# Nanobody mutations against a DUF559 domain-containing protein

The target is a DUF559 domain-containing protein from Micromonosporaceae, and the binder is a nanobody; each chain is numbered sequentially from its first residue.

Target sequence: MRLIVIDAGLPEPAVQFPVYDRAGRSVARLDLAYEHLRIGLEYDGDHHRERATFQRDAARLNSLHLCGWTILRFTAADLRNPELVAAQVREALLRADLGTPDR

Starting nanobody sequence: QVQLQESGGGLVQAGGSLRLSCAAAGRDFRIYEMGWFRQAPGKEREFVGTMNWINGNTYYADSVKGRFIISRDNAKNTVYLQMNSLKPEDTAVYYCAALVLDLTTGRTGAYWGQGTQVTVSS

Every structure and every change in binding described here comes from a computer model that scores predicted interfaces; none of it has been measured.

## Y32N

The first step replaces Y32, in CDR1 of the binder, with N. The mutant ranks better than the starting design and becomes the current lead. In the starting design, the aromatic ring of Y32 lies against L10 and P11 in a loop of the target. N32 keeps the contact with P11, gives up the one with L10, and gains a side-chain hydrogen bond to the backbone of G9. A likely reason for the gain is that a small polar side chain can pair with the exposed loop backbone, which the bulkier Y does not do in its model.

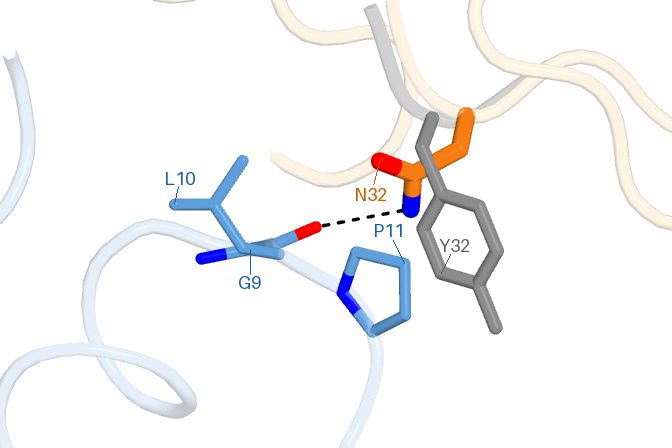
Close-up of Y32N, with the old side chain in gray, the new one in orange and target residues G9, L10 and P11 in blue. In every panel, a dashed line is a polar contact in that particular model; only those that persist from model to model count as bonds in the text.

## D102E + T108P

Two CDR3 mutations are made together on the N32 design. The pair scores above the current lead, so E102 and P108 are both carried forward. Residue 102 has no steady contact with the target as either D or E. At 108, T touches P11 and its backbone hydrogen-bonds to H36; P loses that bond but rests against both P11 and L37. Nearby, R107 gains a hydrogen bond to H36, L101 reaches P11, and E33 in CDR1 settles against L94. The added nonpolar contact at 108 may contribute, but the two mutations are not separated here.

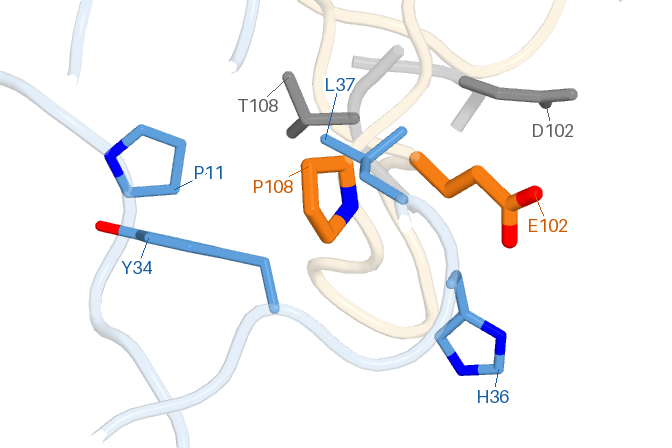
Close-up of T108P and D102E, with target residues P11, Y34, H36 and L37.

## N32Y + P108T

This step returns two positions to their starting residues while keeping E102. The double mutant ranks worse than the current lead, which stays as it was, with N32, E102 and P108. Y32 again lies against L10 and P11, and the hydrogen bond to the G9 backbone is gone. T108 still touches P11 and L37, so its own contacts hardly differ from those of P108. Elsewhere, the binder's F47 loses its contact with E91, and L101 loses its contact with P11. The missing polar contact at G9 is a plausible part of the drop, though the contacts cannot divide the effect between the two mutations.

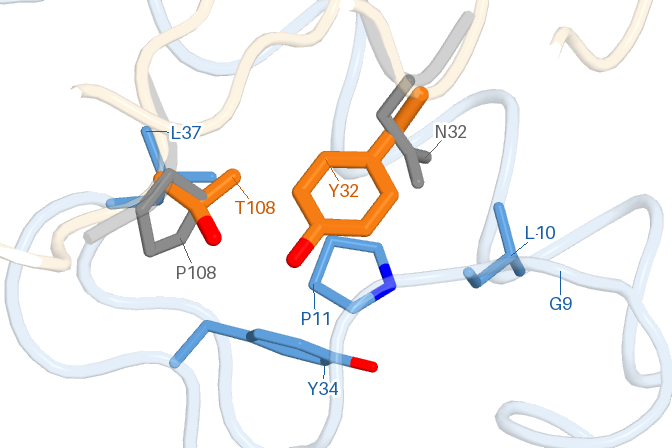
Close-up of P108T and N32Y, with target residues G9, L10, P11, Y34 and L37.

## A110F

Here A110, near the end of CDR3, becomes F. It is a far poorer predicted binder than the current lead, which is retained. A110 makes only light contact with L37, L93, L94 and A96 of the target. With F in its place, the model no longer settles on a dependable placement, so no new contacts can be described. The probable problem is size: a large aromatic ring has to fit where a single methyl group sat close to the target.

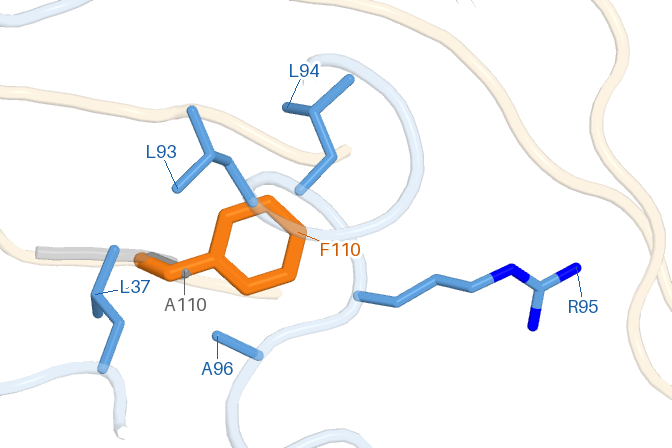
Close-up of A110F laid onto the earlier design's pose, with target residues L37, L93, L94, R95 and A96.

## N32E

At position 32 in CDR1, N is now replaced by E. The mutant scores far below the current lead and is not kept. N32 hydrogen-bonds to the backbone of G9 and touches P11, whereas the model gives no trustworthy arrangement for E32. E is longer than N and negatively charged, and either difference could disturb the fit against this loop; the model does not show which matters more.

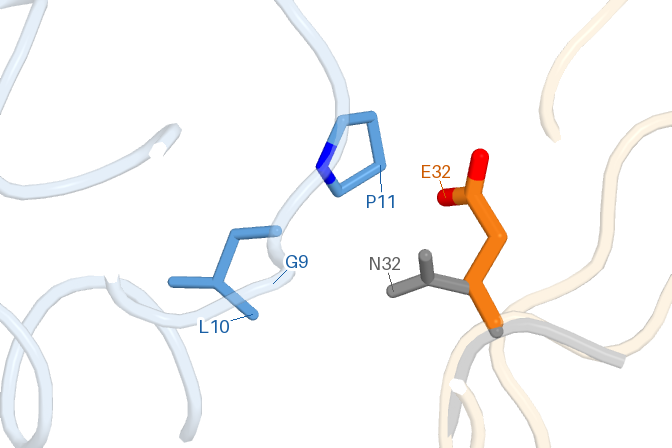
Close-up of N32E laid onto the earlier design's pose, with target residues G9, L10 and P11.

## L99V + R107T

Both mutations fall in CDR3. Together they are expected to reduce affinity by a large margin, and the current lead stands. L99 sits against P11 and L93, a nonpolar patch on the target, while R107 both touches and hydrogen-bonds to H36. The predicted interface becomes too uncertain to read with V99 and T107. Both replacements are shorter than the originals, so lost reach is a reasonable inference, but the step cannot say which position does the damage.

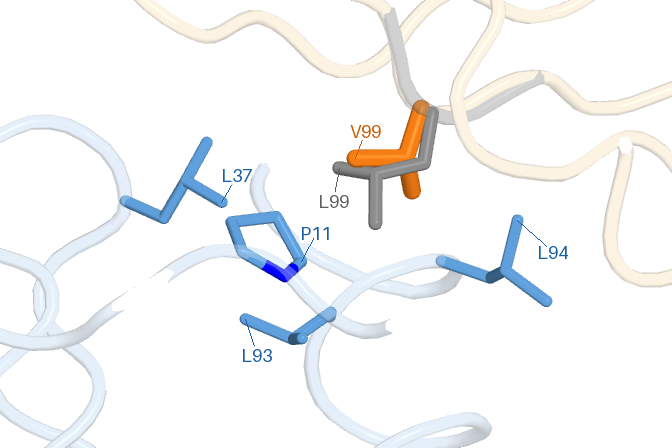
Close-up of L99V laid onto the earlier design's pose, with target residues P11, L37, L93 and L94.

## Y59G

Y59, in CDR2, is replaced by G. This single mutation ranks far worse than the current lead, so Y59 remains. Its aromatic side chain lies against R90, in a helix of the target, and also hydrogen-bonds to it. G has no side chain to make either contact, and the model finds no reliable placement for the mutant. The loss of both interactions with R90 is the simplest explanation.

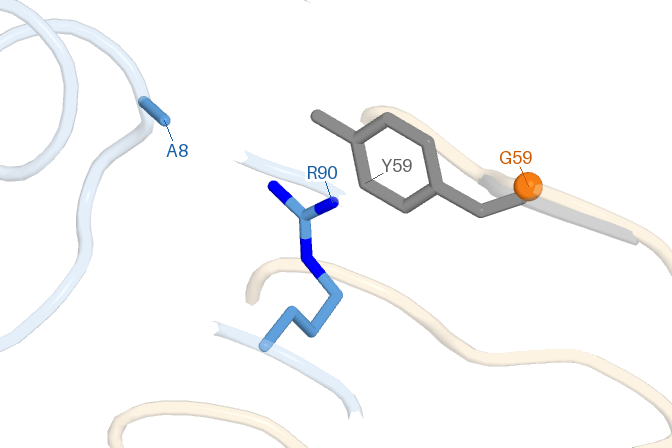
Close-up of Y59G laid onto the earlier design's pose, with target residues A8 and R90.

## L99R + R107Q

This step puts a positive charge at 99 and removes one at 107. The pair is a much poorer predicted binder, and neither mutation is carried forward. In the current lead, L99 meets P11 and L93, and R107 holds H36 through contact and a hydrogen bond. The mutant's binding mode is not resolved well enough to list replacements for these. A charged R is a poor match for the nonpolar surface that L99 touches, which may explain part of the loss; the share due to R107Q is unknown.

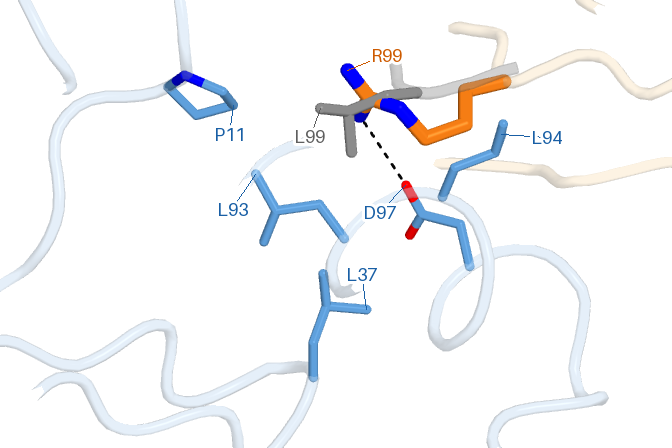
Close-up of L99R, with target residues P11, L37, L93, L94 and D97.

## E33D + P108N

One mutation is in CDR1 and the other in CDR3. The double mutant scores far below the current lead, which does not change. E33 forms a salt bridge with R90 and also lies against L94; P108 touches P11 and L37. Neither new residue has a dependable modelled position. D keeps the negative charge of E but is shorter, so it may not reach R90 as well. N108 also swaps a nonpolar residue for a polar one, and the two effects cannot be told apart.

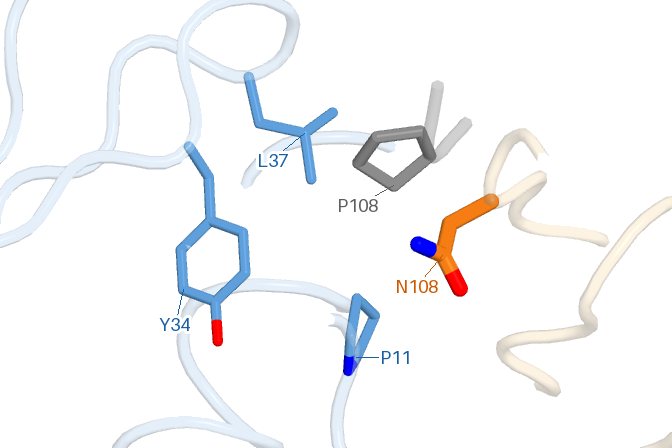
Close-up of P108N, with target residues P11, Y34 and L37.

## N32Q + L101F

Position 32 in CDR1 and position 101 in CDR3 change together. The result ranks far worse than the current lead, so N32 and L101 stay. In this case the model does show the altered contacts. Q32 still touches P11 but no longer hydrogen-bonds to the backbone of G9, and F101 has no steady contact with the target, where L101 rested against P11. Q has the same kind of polar group as N on a longer side chain, which suggests that length matters at 32, although L101F may account for some or all of the fall.

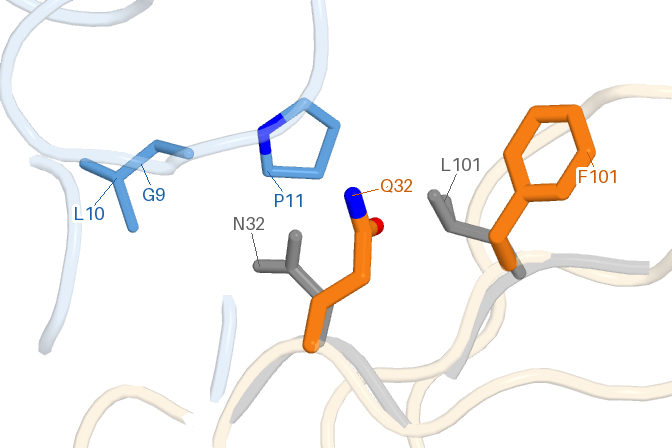
Close-up of N32Q and L101F, with target residues G9, L10 and P11.

## L99Y + R107Q

An aromatic residue now replaces L99, again alongside Q at 107. The pair is expected to reduce affinity strongly, and the current lead is kept. The contacts at stake are those of L99 with P11 and L93, and those of R107 with H36. No convincing pose emerges for Y99 or Q107. Y is larger than L and carries a polar hydroxyl, so it may fit the L99 site poorly, but R107Q remains an equally possible cause.

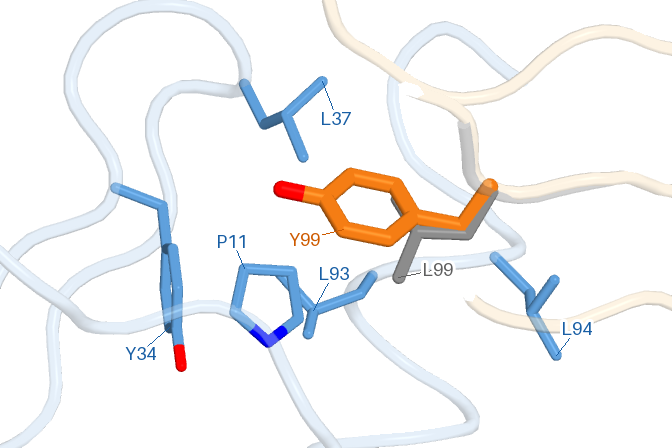
Close-up of L99Y laid onto the earlier design's pose, with target residues P11, Y34, L37, L93 and L94.

## Y59Q

Y59 in CDR2 becomes Q, with no other mutation. Compared with the current lead, this is a far poorer predicted binder, and Y59 is retained. Y59 both touches R90 and hydrogen-bonds to it. Q is polar and could in principle form a hydrogen bond, yet the model offers no firm placement for it. What Q lacks is the aromatic ring, which is therefore the likeliest thing missed beside R90.

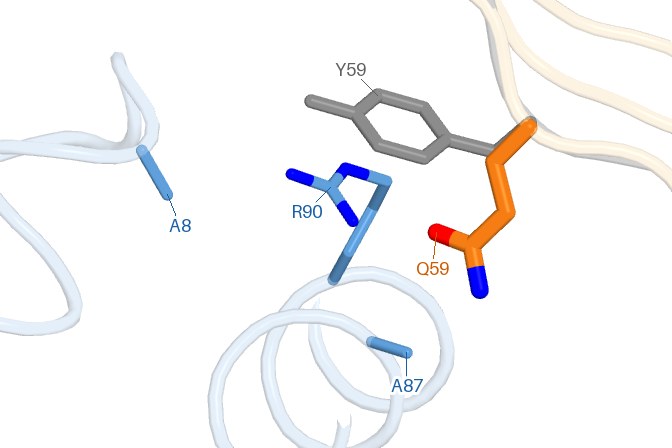
Close-up of Y59Q laid onto the earlier design's pose, with target residues A8, A87 and R90.

## E33H + T104S

H replaces E33 in CDR1, and S replaces T104 in CDR3. The combination ranks far below the current lead and is dropped. E33 makes a salt bridge with R90 and touches L94, while T104 has no steady contact with the target. The mutant interface is too poorly defined to show what H33 or S104 does. H cannot supply the negative charge that pairs with R90, so E33H is the more likely source of the loss, though T104S is not tested separately.

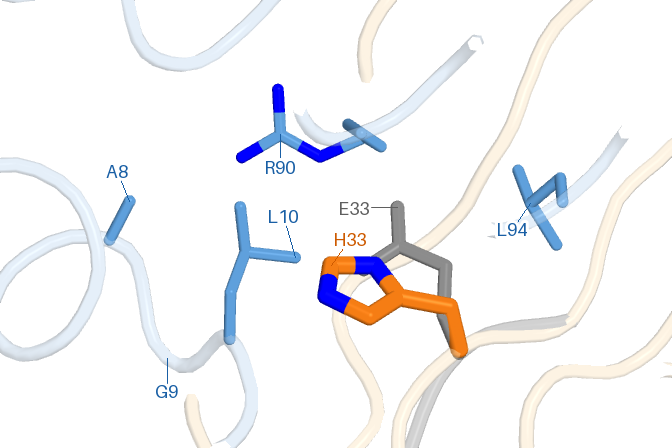
Close-up of E33H laid onto the earlier design's pose, with target residues A8, G9, L10, R90 and L94.

## E33I + N52V

Two polar residues, one in CDR1 and one in CDR2, become nonpolar. The double mutant scores far worse, leaving the current lead in place. E33 pairs with R90 and touches L94; N52 uses its side chain to hydrogen-bond to the backbone of A8 and G9, and also touches G9. The model has no settled position for I33 or V52. Neither new side chain can form the lost polar interactions, which probably explains the result without showing which loss costs more.

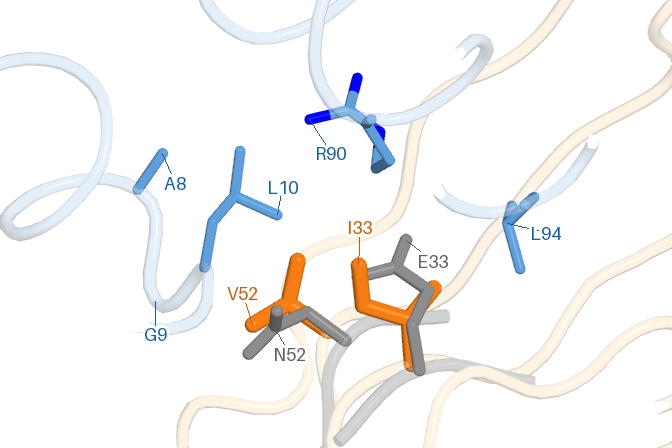
Close-up of E33I and N52V, with target residues A8, G9, L10, R90 and L94.

## A110Y

A110 in CDR3 is changed to Y. This mutation, too, is made alone, and it is expected to reduce affinity by a wide margin; A110 stays. The small side chain only grazes L37, L93, L94 and A96, and the model cannot place Y110 with confidence. As with F, bulk is the likely difficulty, and the hydroxyl of Y does not rescue the prediction.

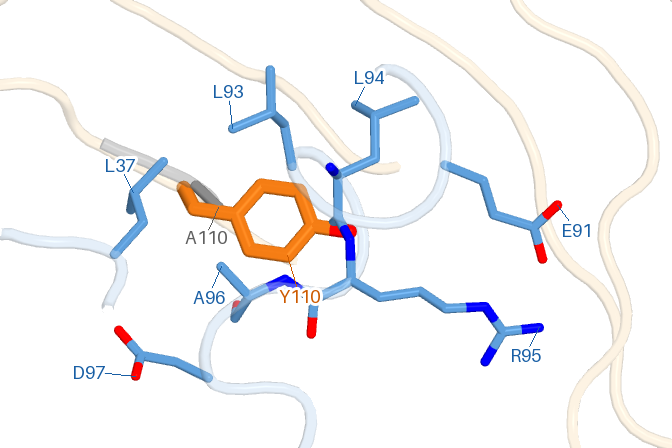
Close-up of A110Y laid onto the earlier design's pose, with target residues L37, E91, L93, L94, R95, A96 and D97.

## N32L + N55E

The last step changes N32 in CDR1 and N55 in CDR2. It ranks far worse than the current lead, and both N residues are kept. N32 hydrogen-bonds to the backbone of G9 and touches P11, while the side chain of N55 hydrogen-bonds to the backbone of A8. No clear binding arrangement is predicted for L32 and E55. L cannot make the hydrogen bond that N32 makes, a probable handicap, but the added negative charge at 55 may matter as well.

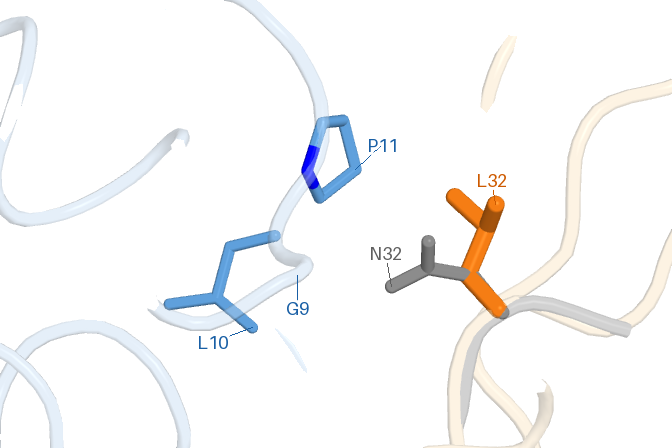
Close-up of N32L laid onto the earlier design's pose, with target residues G9, L10 and P11.

## E33G + L99TThis step removes the side chain at 33 in CDR1 and puts a small polar residue at 99 in CDR3. The pair is a far poorer predicted binder, and neither mutation is adopted. (This step, not N32L + N55E as worded above, is the last in the series.) E33 provides the salt bridge to R90 and a contact with L94, and L99 covers P11 and L93. The model gives no usable placement for G33 or T99. G cannot replace the charge of E33, which probably contributes, while the separate cost of L99T is unresolved.

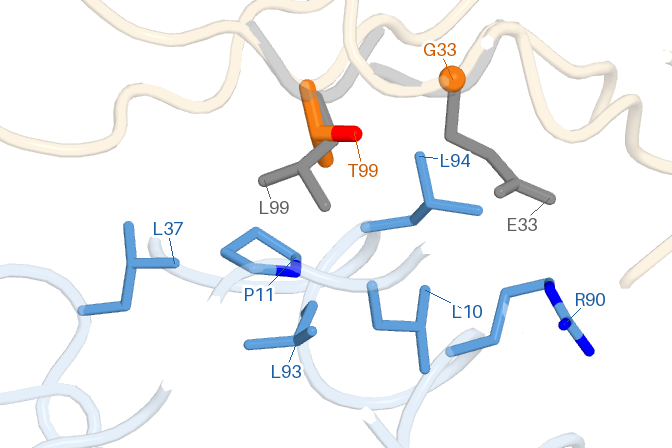
Close-up of L99T and E33G laid onto the earlier design's pose, with target residues L10, P11, L37, R90, L93 and L94.

## The final design

The best design carries Y32N, D102E and T108P, and it ranks far better than the starting nanobody. Its predicted interface is held with moderate confidence only.

Final nanobody sequence: QVQLQESGGGLVQAGGSLRLSCAAAGRDFRINEMGWFRQAPGKEREFVGTMNWINGNTYYADSVKGRFIISRDNAKNTVYLQMNSLKPEDTAVYYCAALVLELTTGRPGAYWGQGTQVTVSS

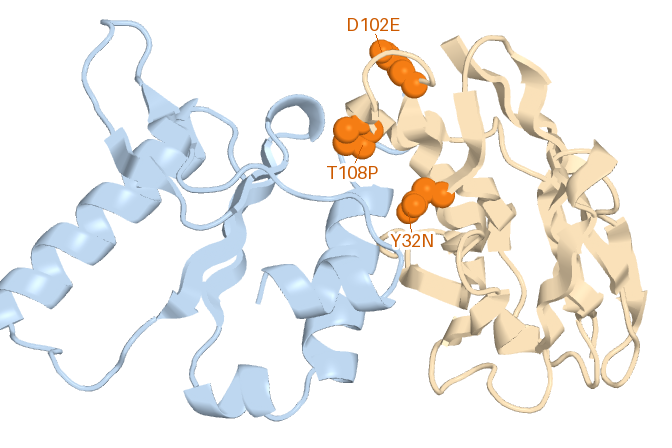
The whole final complex, with the target in pale blue, the binder in pale orange and the side chains that differ from the start as orange spheres.

## What this target wants from a binder

The predictions favor a short, polar side chain at 32, facing the G9 to P11 loop. N does best there; E fails alone, while Y, Q and L all rank lower in company with other mutations. N52 and N55 also hydrogen-bond to the backbone of A8 or G9, so polar residues look sensible at both, though each was changed only once and never alone.

Against the helix that carries R90, the clearest preference is for Y at 59, since G and Q each fail as single mutations. E at 33 is also favored for its negative charge and its reach to R90. D, H, I and G all do much worse there, but always alongside a second mutation.

In CDR3, the predictions favor a small residue at 110, where F and Y each fail alone. They also favor L at 99 against P11 and L93, and R at 107 beside H36, but every replacement at these two positions came with another mutation. P at 108 suits the nonpolar contact with P11 and L37, with the same caution, and the contacts give no reason to credit D102E. What the predictions advise against is bulk at 110, loss of the aromatic ring at 59 and, less certainly, loss of the negative charge at 33 or of the nonpolar side chain at 99.